Swaps in a minibinder against a bacterial HEPN domain-containing protein

Target, a HEPN domain-containing protein: MNKEFEECLEKRKITKFDRATRLVSKEIGLAQSDLESAKGSSKDGNHKWSIIQAYYSMFHSARALIYSKGYRERSHYCLIVAMRALFVSEGLLSPMLVEALQLGKTLRENADYYGEFSEAAAIQMLEDAEEFLKTAKRLTKQESRIPKTE

Starting binder: MSEEEREEWERDRRKMAEFLRERMKFDGFSEEQIEKILDAFEKADLSPDEMIDKYYAIRDEYMEQ

Backbone model:
Amino acid sequence: MNKEFEECLEKRKITKFDRATRLVSKEIGLAQSDLESAKGSSKDGNHKWSIIQAYYSMFHSARALIYSKGYRERSHYCLIVAMRALFVSEGLLSPMLVEALQLGKTLRENADYYGEFSEAAAIQMLEDAEEFLKTAKRLTKQESRIPKTE
Amino acid sequence: MSEEEREEWERDRRKMAEFLRERMKFDGFSEEQIEKILDAFEKADLSPDEMIDKYYAIRDEYMEQ
């Protein structure tokens, strides 16, 4: 067990949550809705809101993943720790997507202080949010079709 | 704060309120609960950042019940 993950458990910043697995599909639905909103904001040239909405898409994708393991986080730090301990370490989630989630949190909290949100930055965060959601859907079996290959 | 900055801030607050309204519907809040929460945020003059942080605190408590 990862030391940081155990510390999150000890401090109750990650807890067992018996209802978590029943909430996975709701979190995936929120992540999908936020991704679509982020794409709309980007199309309209509103890169600030595209970045905010893409962050929440990744946040809810990450929540779906931690809920699928029967846990609930109570801080963003411990959500990151959980992503690393339960998914990145197992090769199930790219560490670059966890870094994108961290960056999105920082940008969201400082959105009023950044004078320039580049189109390139917004596009990159949309791509990361889309890949995060695809990974979350696959790992939680929330895909719309059952793969046919054997 | 310039008039343009104030107008942008107010647009962001309205956009945040609409974003949170859709989120609250998804989360199963009644229309009366949604209006009460958004009205409280408006009366407290919360920034968009404060609005969303406060909502997620409410949501987290709601989901533990």
């Amino acid at each position: 067990m990862n030391k940081e993950f155990e510390e999150c458990l000890e401090k109750r910043k990650i807890t067992k949550f018996d209802r978590a697995t029943r909430l996975v599909s709701k979190e995936i639905g929120l992540a999908q809705s936020d991704l679509e909103s982020a794409k709309g904001s980007s199309k309209d040239g509103n890169h600030k809101w595209s970045i905010i909405q893409a962050y929440y898409s990744m946040f809810h994708s990450a929540r779906a993943l931690i809920y699928s393991k029967g846990y609930r986080e109570r801080s963003h730090y411990c959500l990151i720790v959980a992503m690393r301990a339960l998914f990145v370490s197992e090769g199930l989630l790219s560490p670059m997507l966890v870094e994108a989630l961290q960056l999105g949190k920082t940008l969201r909290e400082n959105a009023d202080y950044y004078g320039e949100f580049s189109e390139a930055a917004a596009i990159q965060m949309l791509e990361d949010a889309e890949e995060f959601l695809k990974t979350a859907k696959r790992l939680t079996k929330q895909e719309s079709r059952i793969p046919k290959t054997e | 704060m310039s008039e343009e900055e104030r107008e942008e801030w107010e647009r962001d607050r309205r956009k945040m309120a609409e974003f949170l309204r859709e989120r609250m519907k998804f989360d199963g809040f009644s229309e009366e609960q949604i209006e009460k929460i958004l009205d409280a945020f408006e009366k407290a003059d919360l920034s968009p950042d404060e609005m969303i942080d406060k909502y997620y605190a409410i949501r987290d408590e709601y989901m533990e019940q």

All structures here were generated by a model, and the effects on binding were predicted from them rather than measured.

The first mutant was Arg59Leu, in binder helix 3, and predicted affinity fell sharply. Arg59 had formed a salt bridge with target Glu27, despite lying near the like charge of target Arg63. The mutant could not be placed reliably on the target, possibly because leucine offers Glu27 no polar partner.

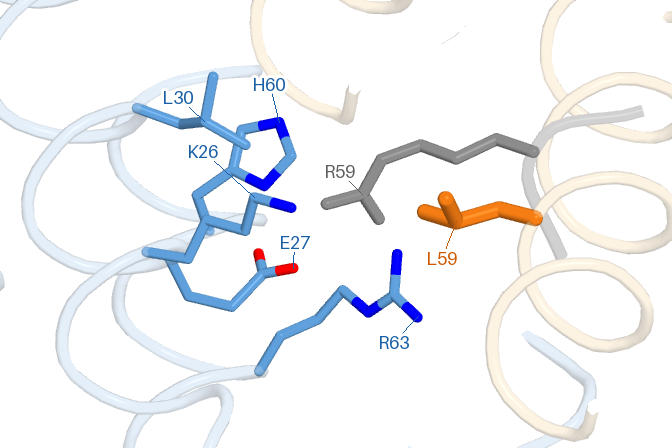
Arg59Leu near target Glu27 and Arg63, with the old side chain gray, the new one orange and target residues blue. Throughout, dashed lines are the polar contacts of just the one model drawn; the text goes by what most predictions agree on, which may be fewer bonds.

Met63Ile/Glu64Ala, at the end of helix 3, was computed to be highly favorable and became the baseline. Ile63 kept methionine's packing on target Leu23, though not its backbone hydrogen bond to target Arg19. Ala64 gave up salt bridges with target Arg72 and Arg74 and only grazed the surface. These losses do not explain the gain, and neither swap could be credited alone.

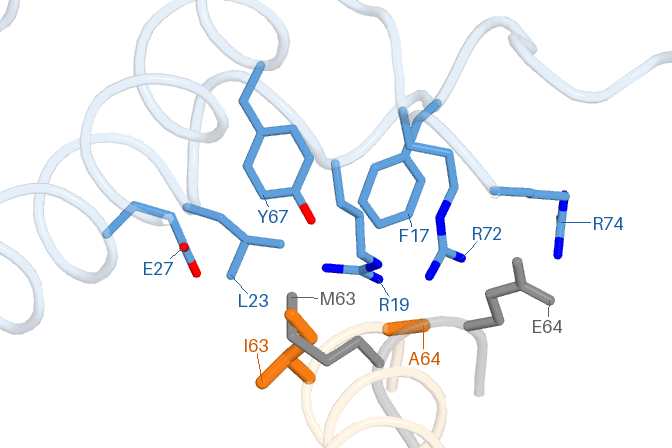
Met63Ile/Glu64Ala with target Arg19, Leu23, Arg72 and Arg74.

With Phe26Tyr/Arg59Met, predicted affinity decreased greatly, and the baseline stood. In helix 1, Tyr26 still rested on target Gly29 and Leu30 but no longer on Lys26. Met59 made no lasting contact. Binder Asp27 gained a salt bridge to target Lys26, yet target Glu27 had again lost its partner, a plausible cause of the decline.

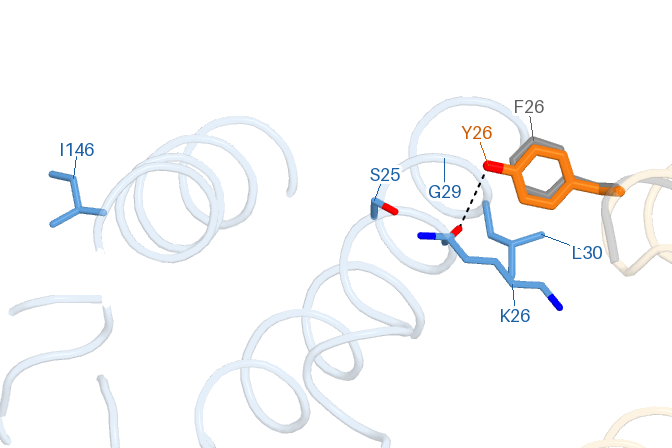
Phe26Tyr beside target Lys26, Gly29 and Leu30.

Met16Asp/Phe26Ile, both in helix 1, was predicted to be damaging and was dropped. Asp16 stayed against target Trp49, hydrogen-bonded to it and paired with target Lys48, while Ile26 merely brushed target Ser33 and Ser37. The binder had shifted, losing the bridge from its Asp12 to Lys48 and the packing of its Phe19 on target Tyr56. The new polar contacts apparently did not repay that rearrangement.

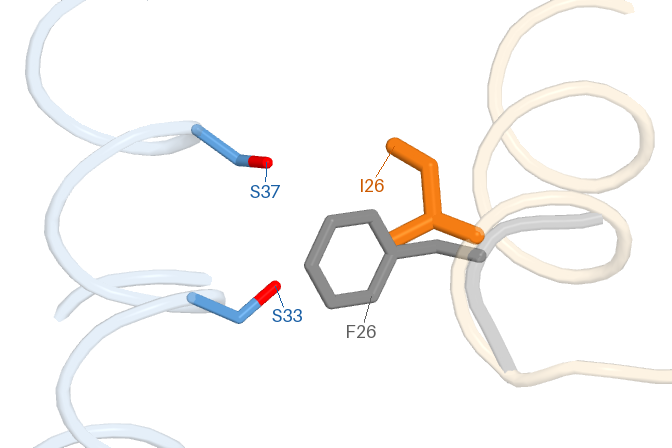
Phe26Ile near target Ser33 and Ser37, with the old binder laid onto the new pose.

Phe26Tyr/Tyr56Ala was computed to be very unfavorable and was discarded. No dependable binding arrangement emerged. In helix 3, binder Tyr56 had packed against target Tyr56, Phe59 and His60 and hydrogen-bonded to the histidine. Alanine's methyl group could hardly cover that aromatic patch, although the swap at 26 may have contributed.

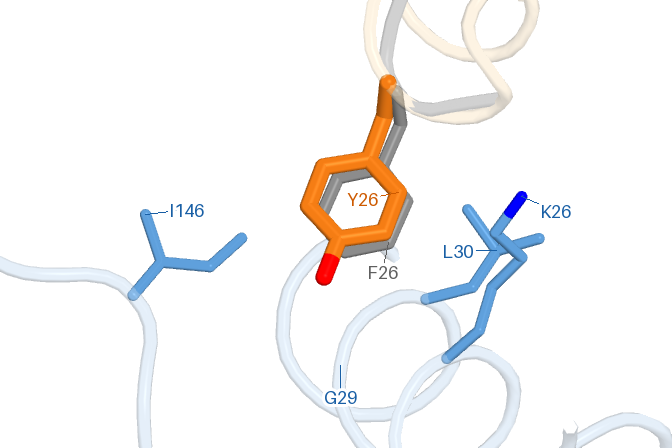
Phe26Tyr near target Lys26, Gly29 and Leu30, with the mutant laid onto the earlier design's pose.

Predicted affinity fell steeply for Phe19Ile/Ile52Val, so neither swap was kept. Phe19, in helix 1, had spanned target Asp34, Trp49, Gln53 and Tyr56, whereas isoleucine reached only Trp49 and Gln53. Val52, in helix 3, still touched target Tyr56, but binder Tyr56 no longer did. Shrinking both side chains probably left that target ring poorly covered.

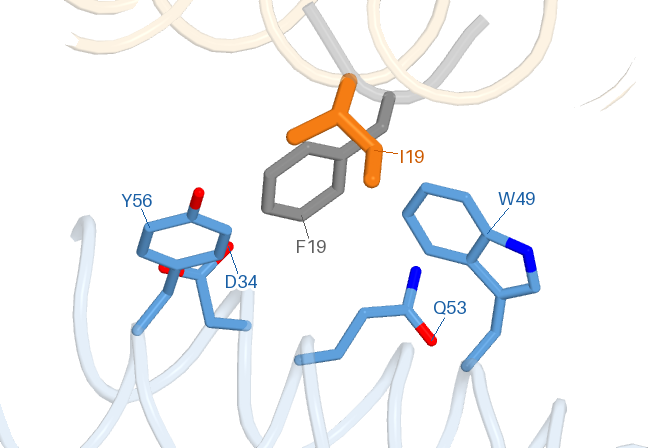
Phe19Ile with target Asp34, Trp49, Gln53 and Tyr56.

Met16Ile/Phe19Ile was predicted to be severely damaging, leaving the baseline in place. Both original residues had packed on target Trp49, and the mutant's position on the target was uncertain. Isoleucines branch close to the backbone and may not reproduce the fit of a flexible methionine and a flat ring.

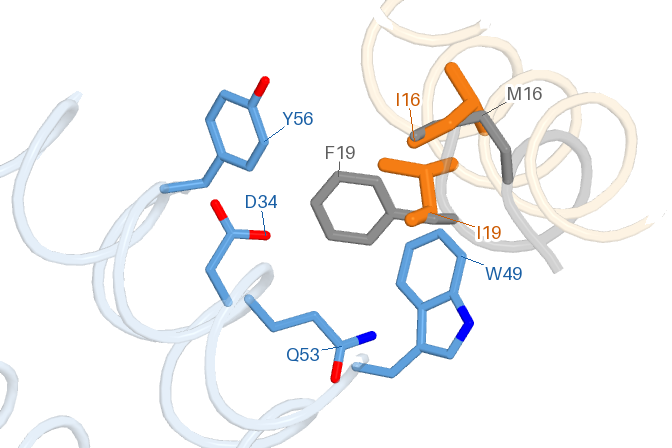
Met16Ile/Phe19Ile with target Asp34, Trp49, Gln53 and Tyr56.

For Asp27Ala/Arg59Tyr, predicted affinity rose, and this mutant became the baseline. Asp27, in helix 1, had made only glancing contact, while Ala27 hydrogen-bonded to target Lys26 through the backbone. Tyr59 replaced the salt bridge to target Glu27 with a hydrogen bond and packed on target Leu30. Unlike leucine or methionine, tyrosine could satisfy Glu27, and it brought no positive charge near target Arg63. That may explain the gain, though the swaps were not separated. Binder Arg23 also traded packing on Leu30 for a hydrogen bond to target His60.

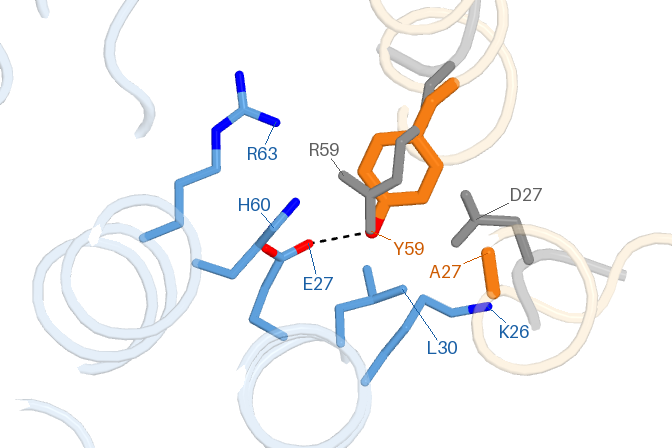
Asp27Ala/Arg59Tyr with target Lys26, Glu27, Leu30 and Arg63.

Tyr56Glu brought a large decrease in predicted affinity and was rejected. Glutamate hydrogen-bonded to target Tyr56, but the packing on target Tyr56, Phe59 and His60 disappeared, as did the hydrogen bond to His60. This lone swap suggested that the patch needs the broad face of a ring.

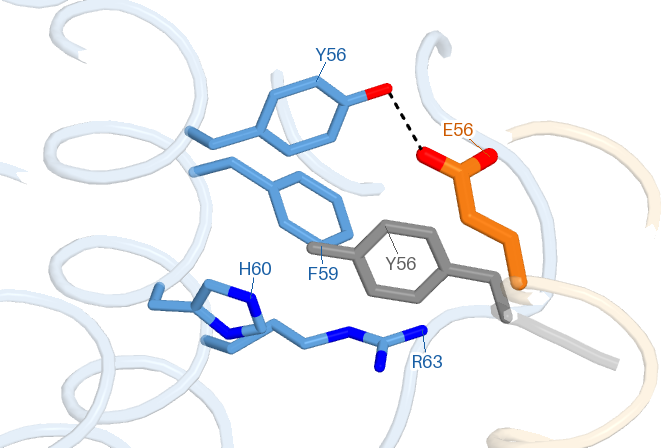
Tyr56Glu facing target Tyr56, Phe59 and His60.

Phe19His/Tyr62Trp was computed to be strongly unfavorable and was set aside. His19 packed on and hydrogen-bonded to target Gln53 but lost phenylalanine's contacts with target Asp34, Ser37, Trp49 and Tyr56. Position 62, in helix 3, only skimmed target Lys26 with either residue. The smaller, more polar ring at 19 was therefore the likelier cause.

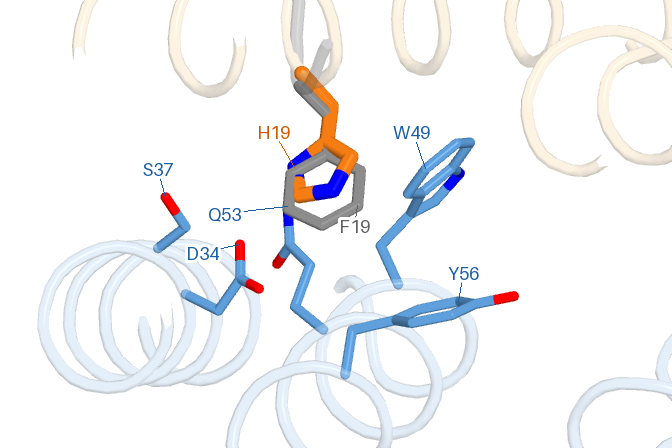
Phe19His with target Asp34, Ser37, Trp49, Gln53 and Tyr56.

Predicted affinity decreased with Asp60Asn/Gln65Phe, which was not carried forward. Asn60, in helix 3, retained a backbone hydrogen bond to target Arg72, but the salt bridge with target Arg63 became a neutral hydrogen bond. The terminal residue 65 kept its backbone bond to target Arg19. Losing the negative charge between the arginines seemed the likeliest cost.

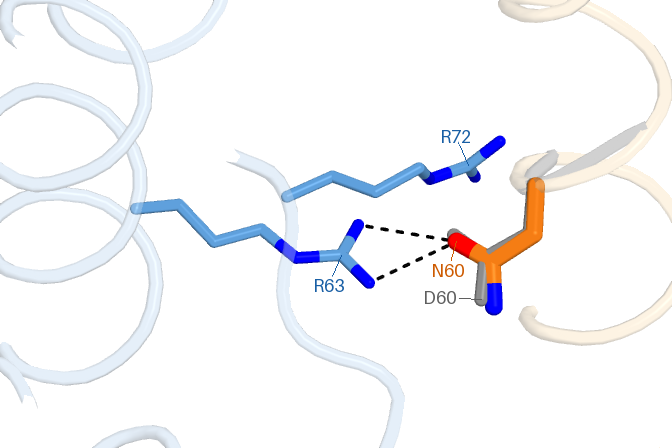
Asp60Asn beside target Arg63 and Arg72.

Asp49Gln/Asp60Val, both in helix 3, was predicted to be highly damaging and was abandoned. The model found no convincing placement. Asp49 had paired with target Arg108, though close to the like charge of target Asp112, and Asp60 with target Arg63. Neither replacement could form a salt bridge, and their shares of the loss were unclear.

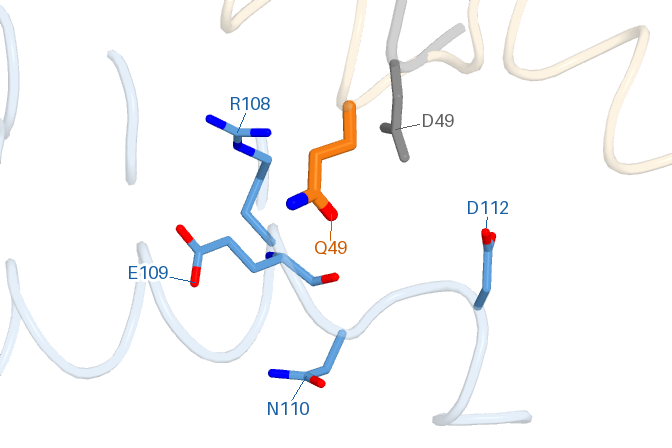
Asp49Gln near target Arg108 and Asp112.

With Asp12Ala/Asp60His, predicted affinity fell a long way, and the baseline was retained. Asp12, in helix 1, had formed a salt bridge with target Lys48 and a hydrogen bond to target Trp49. Removing it along with Asp60 presumably released charged anchors at both ends of the interface, and the modelled docking was unreliable.

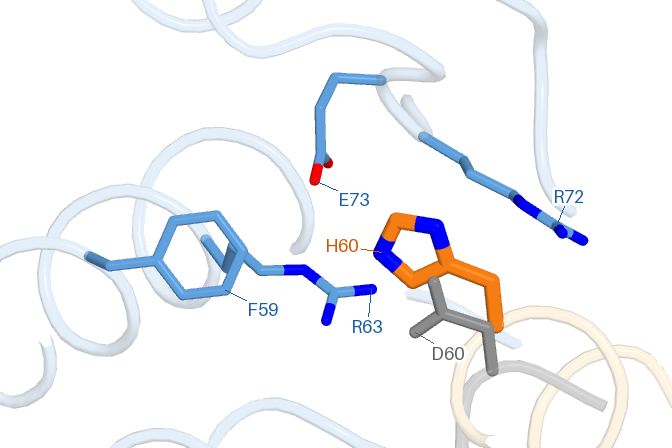
Asp60His near target Phe59, Arg63 and Arg72.

Ala64Tyr was computed to be very unfavorable and was not adopted. Where alanine had scarcely met the target, tyrosine packed on target Phe17, Tyr67 and Arg72 and hydrogen-bonded to Tyr67. However, binder Ile63 lost its packing on Tyr67, and binder Asp60 its backbone bond to Arg72. The bulky ring may have displaced its neighbors, costing more than it added.

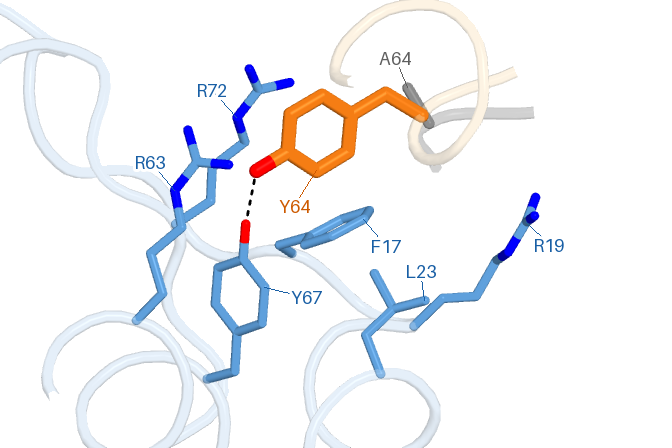
Ala64Tyr among target Phe17, Tyr67 and Arg72.

Phe26Val was predicted to be advantageous and became the baseline. In the preceding baseline, Phe26 had packed only on target Ser33, whereas valine also reached target Gly29 and Leu30. A compact side chain probably sat more snugly on this stretch of target helix. Isoleucine had not helped earlier, but it had come with Met16Asp and a shifted pose. Binder Asp60 lost its backbone bond to target Arg72 here too, so that bond appeared dispensable.

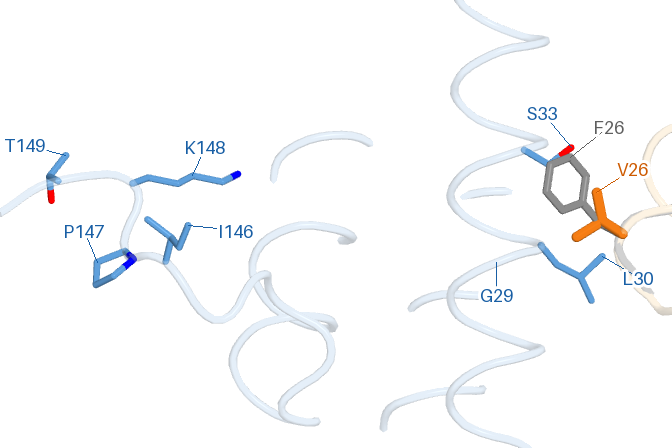
Phe26Val against target Gly29, Leu30 and Ser33.

Glu8Gln/Lys15Val, in helix 1, was predicted to be tolerated, with too little change to replace the baseline. Residue 8 remained at the fringe of target Lys48. Val15 lost lysine's hydrogen bond to target Ser41 but still packed on target Trp49. Binder Asp12 gained packing on that tryptophan as binder Phe19 lost it, perhaps an even exchange.

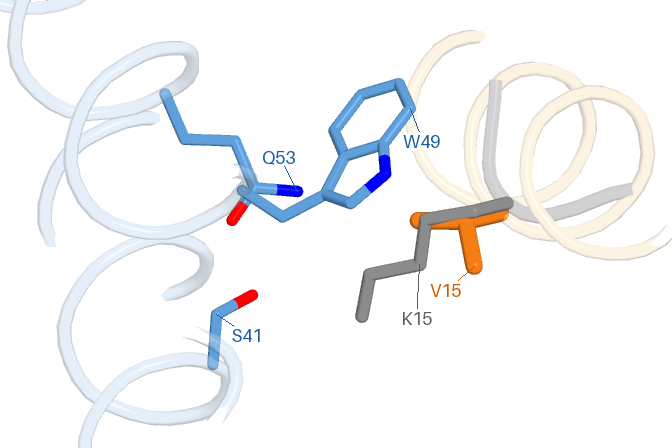
Lys15Val with target Ser41, Trp49 and Gln53.

Lys15Val/Ala57Glu left predicted affinity essentially unchanged, and the baseline stayed. Position 57, in helix 3, had no persistent target contact before or after. Val15 produced the same pattern around target Trp49, again suggesting that the hydrogen bond to target Ser41 mattered little.

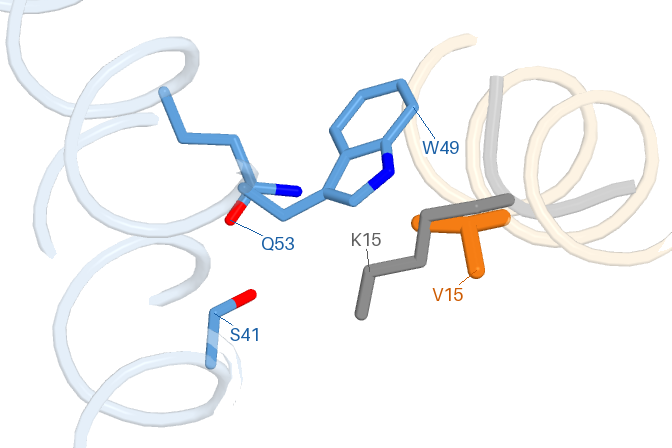
Lys15Val beside target Ser41 and Trp49.

The best design overall carried Phe26Val, Asp27Ala, Arg59Tyr, Met63Ile and Glu64Ala. Its interface was modelled with confidence, and its predicted affinity was far above that of the starting binder.

Final binder: MSEEEREEWERDRRKMAEFLRERMKVAGFSEEQIEKILDAFEKADLSPDEMIDKYYAIYDEYIAQ

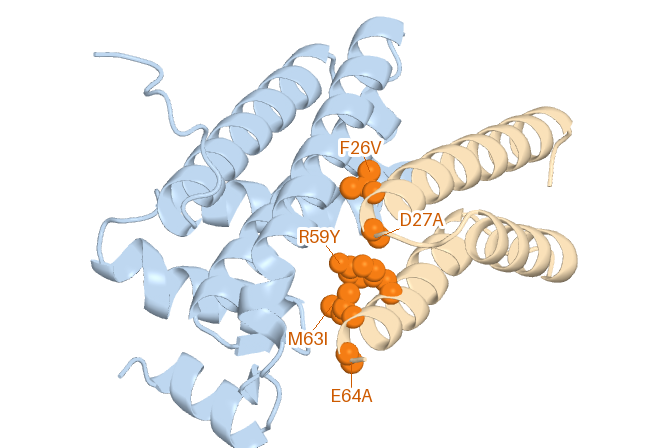
The whole final complex, with the target pale blue, the binder pale orange and side chains that differ from the start as orange spheres.

For this target, the predictions favor an aromatic center on the binder: Phe19 across target Trp49, Gln53 and Tyr56, and Tyr56 on target Tyr56, Phe59 and His60. Every mutant with a smaller or more polar residue at either position fared much worse. Binder Met16 and Ile52 add hydrophobic support, though neither was swapped alone.

Around that center, the predictions favor keeping binder Asp12 by target Lys48 and Asp60 by target Arg63, on the evidence of paired swaps. Binder Arg23, never varied, pairs with target Asp34. Position 59 appears to need a hydrogen-bond donor for target Glu27, with tyrosine, accompanied by Ala27, preferred and leucine or methionine best avoided.

At the edges, compact nonpolar side chains are favored: binder Val26 on target Gly29, Leu30 and Ser33, and Ile63 on target Leu23 and Tyr67, with Ala64 beside it. A bulky ring at 64 is predicted to be costly despite its added contacts, while binder positions 8, 15 and 57 appear to leave room for variation.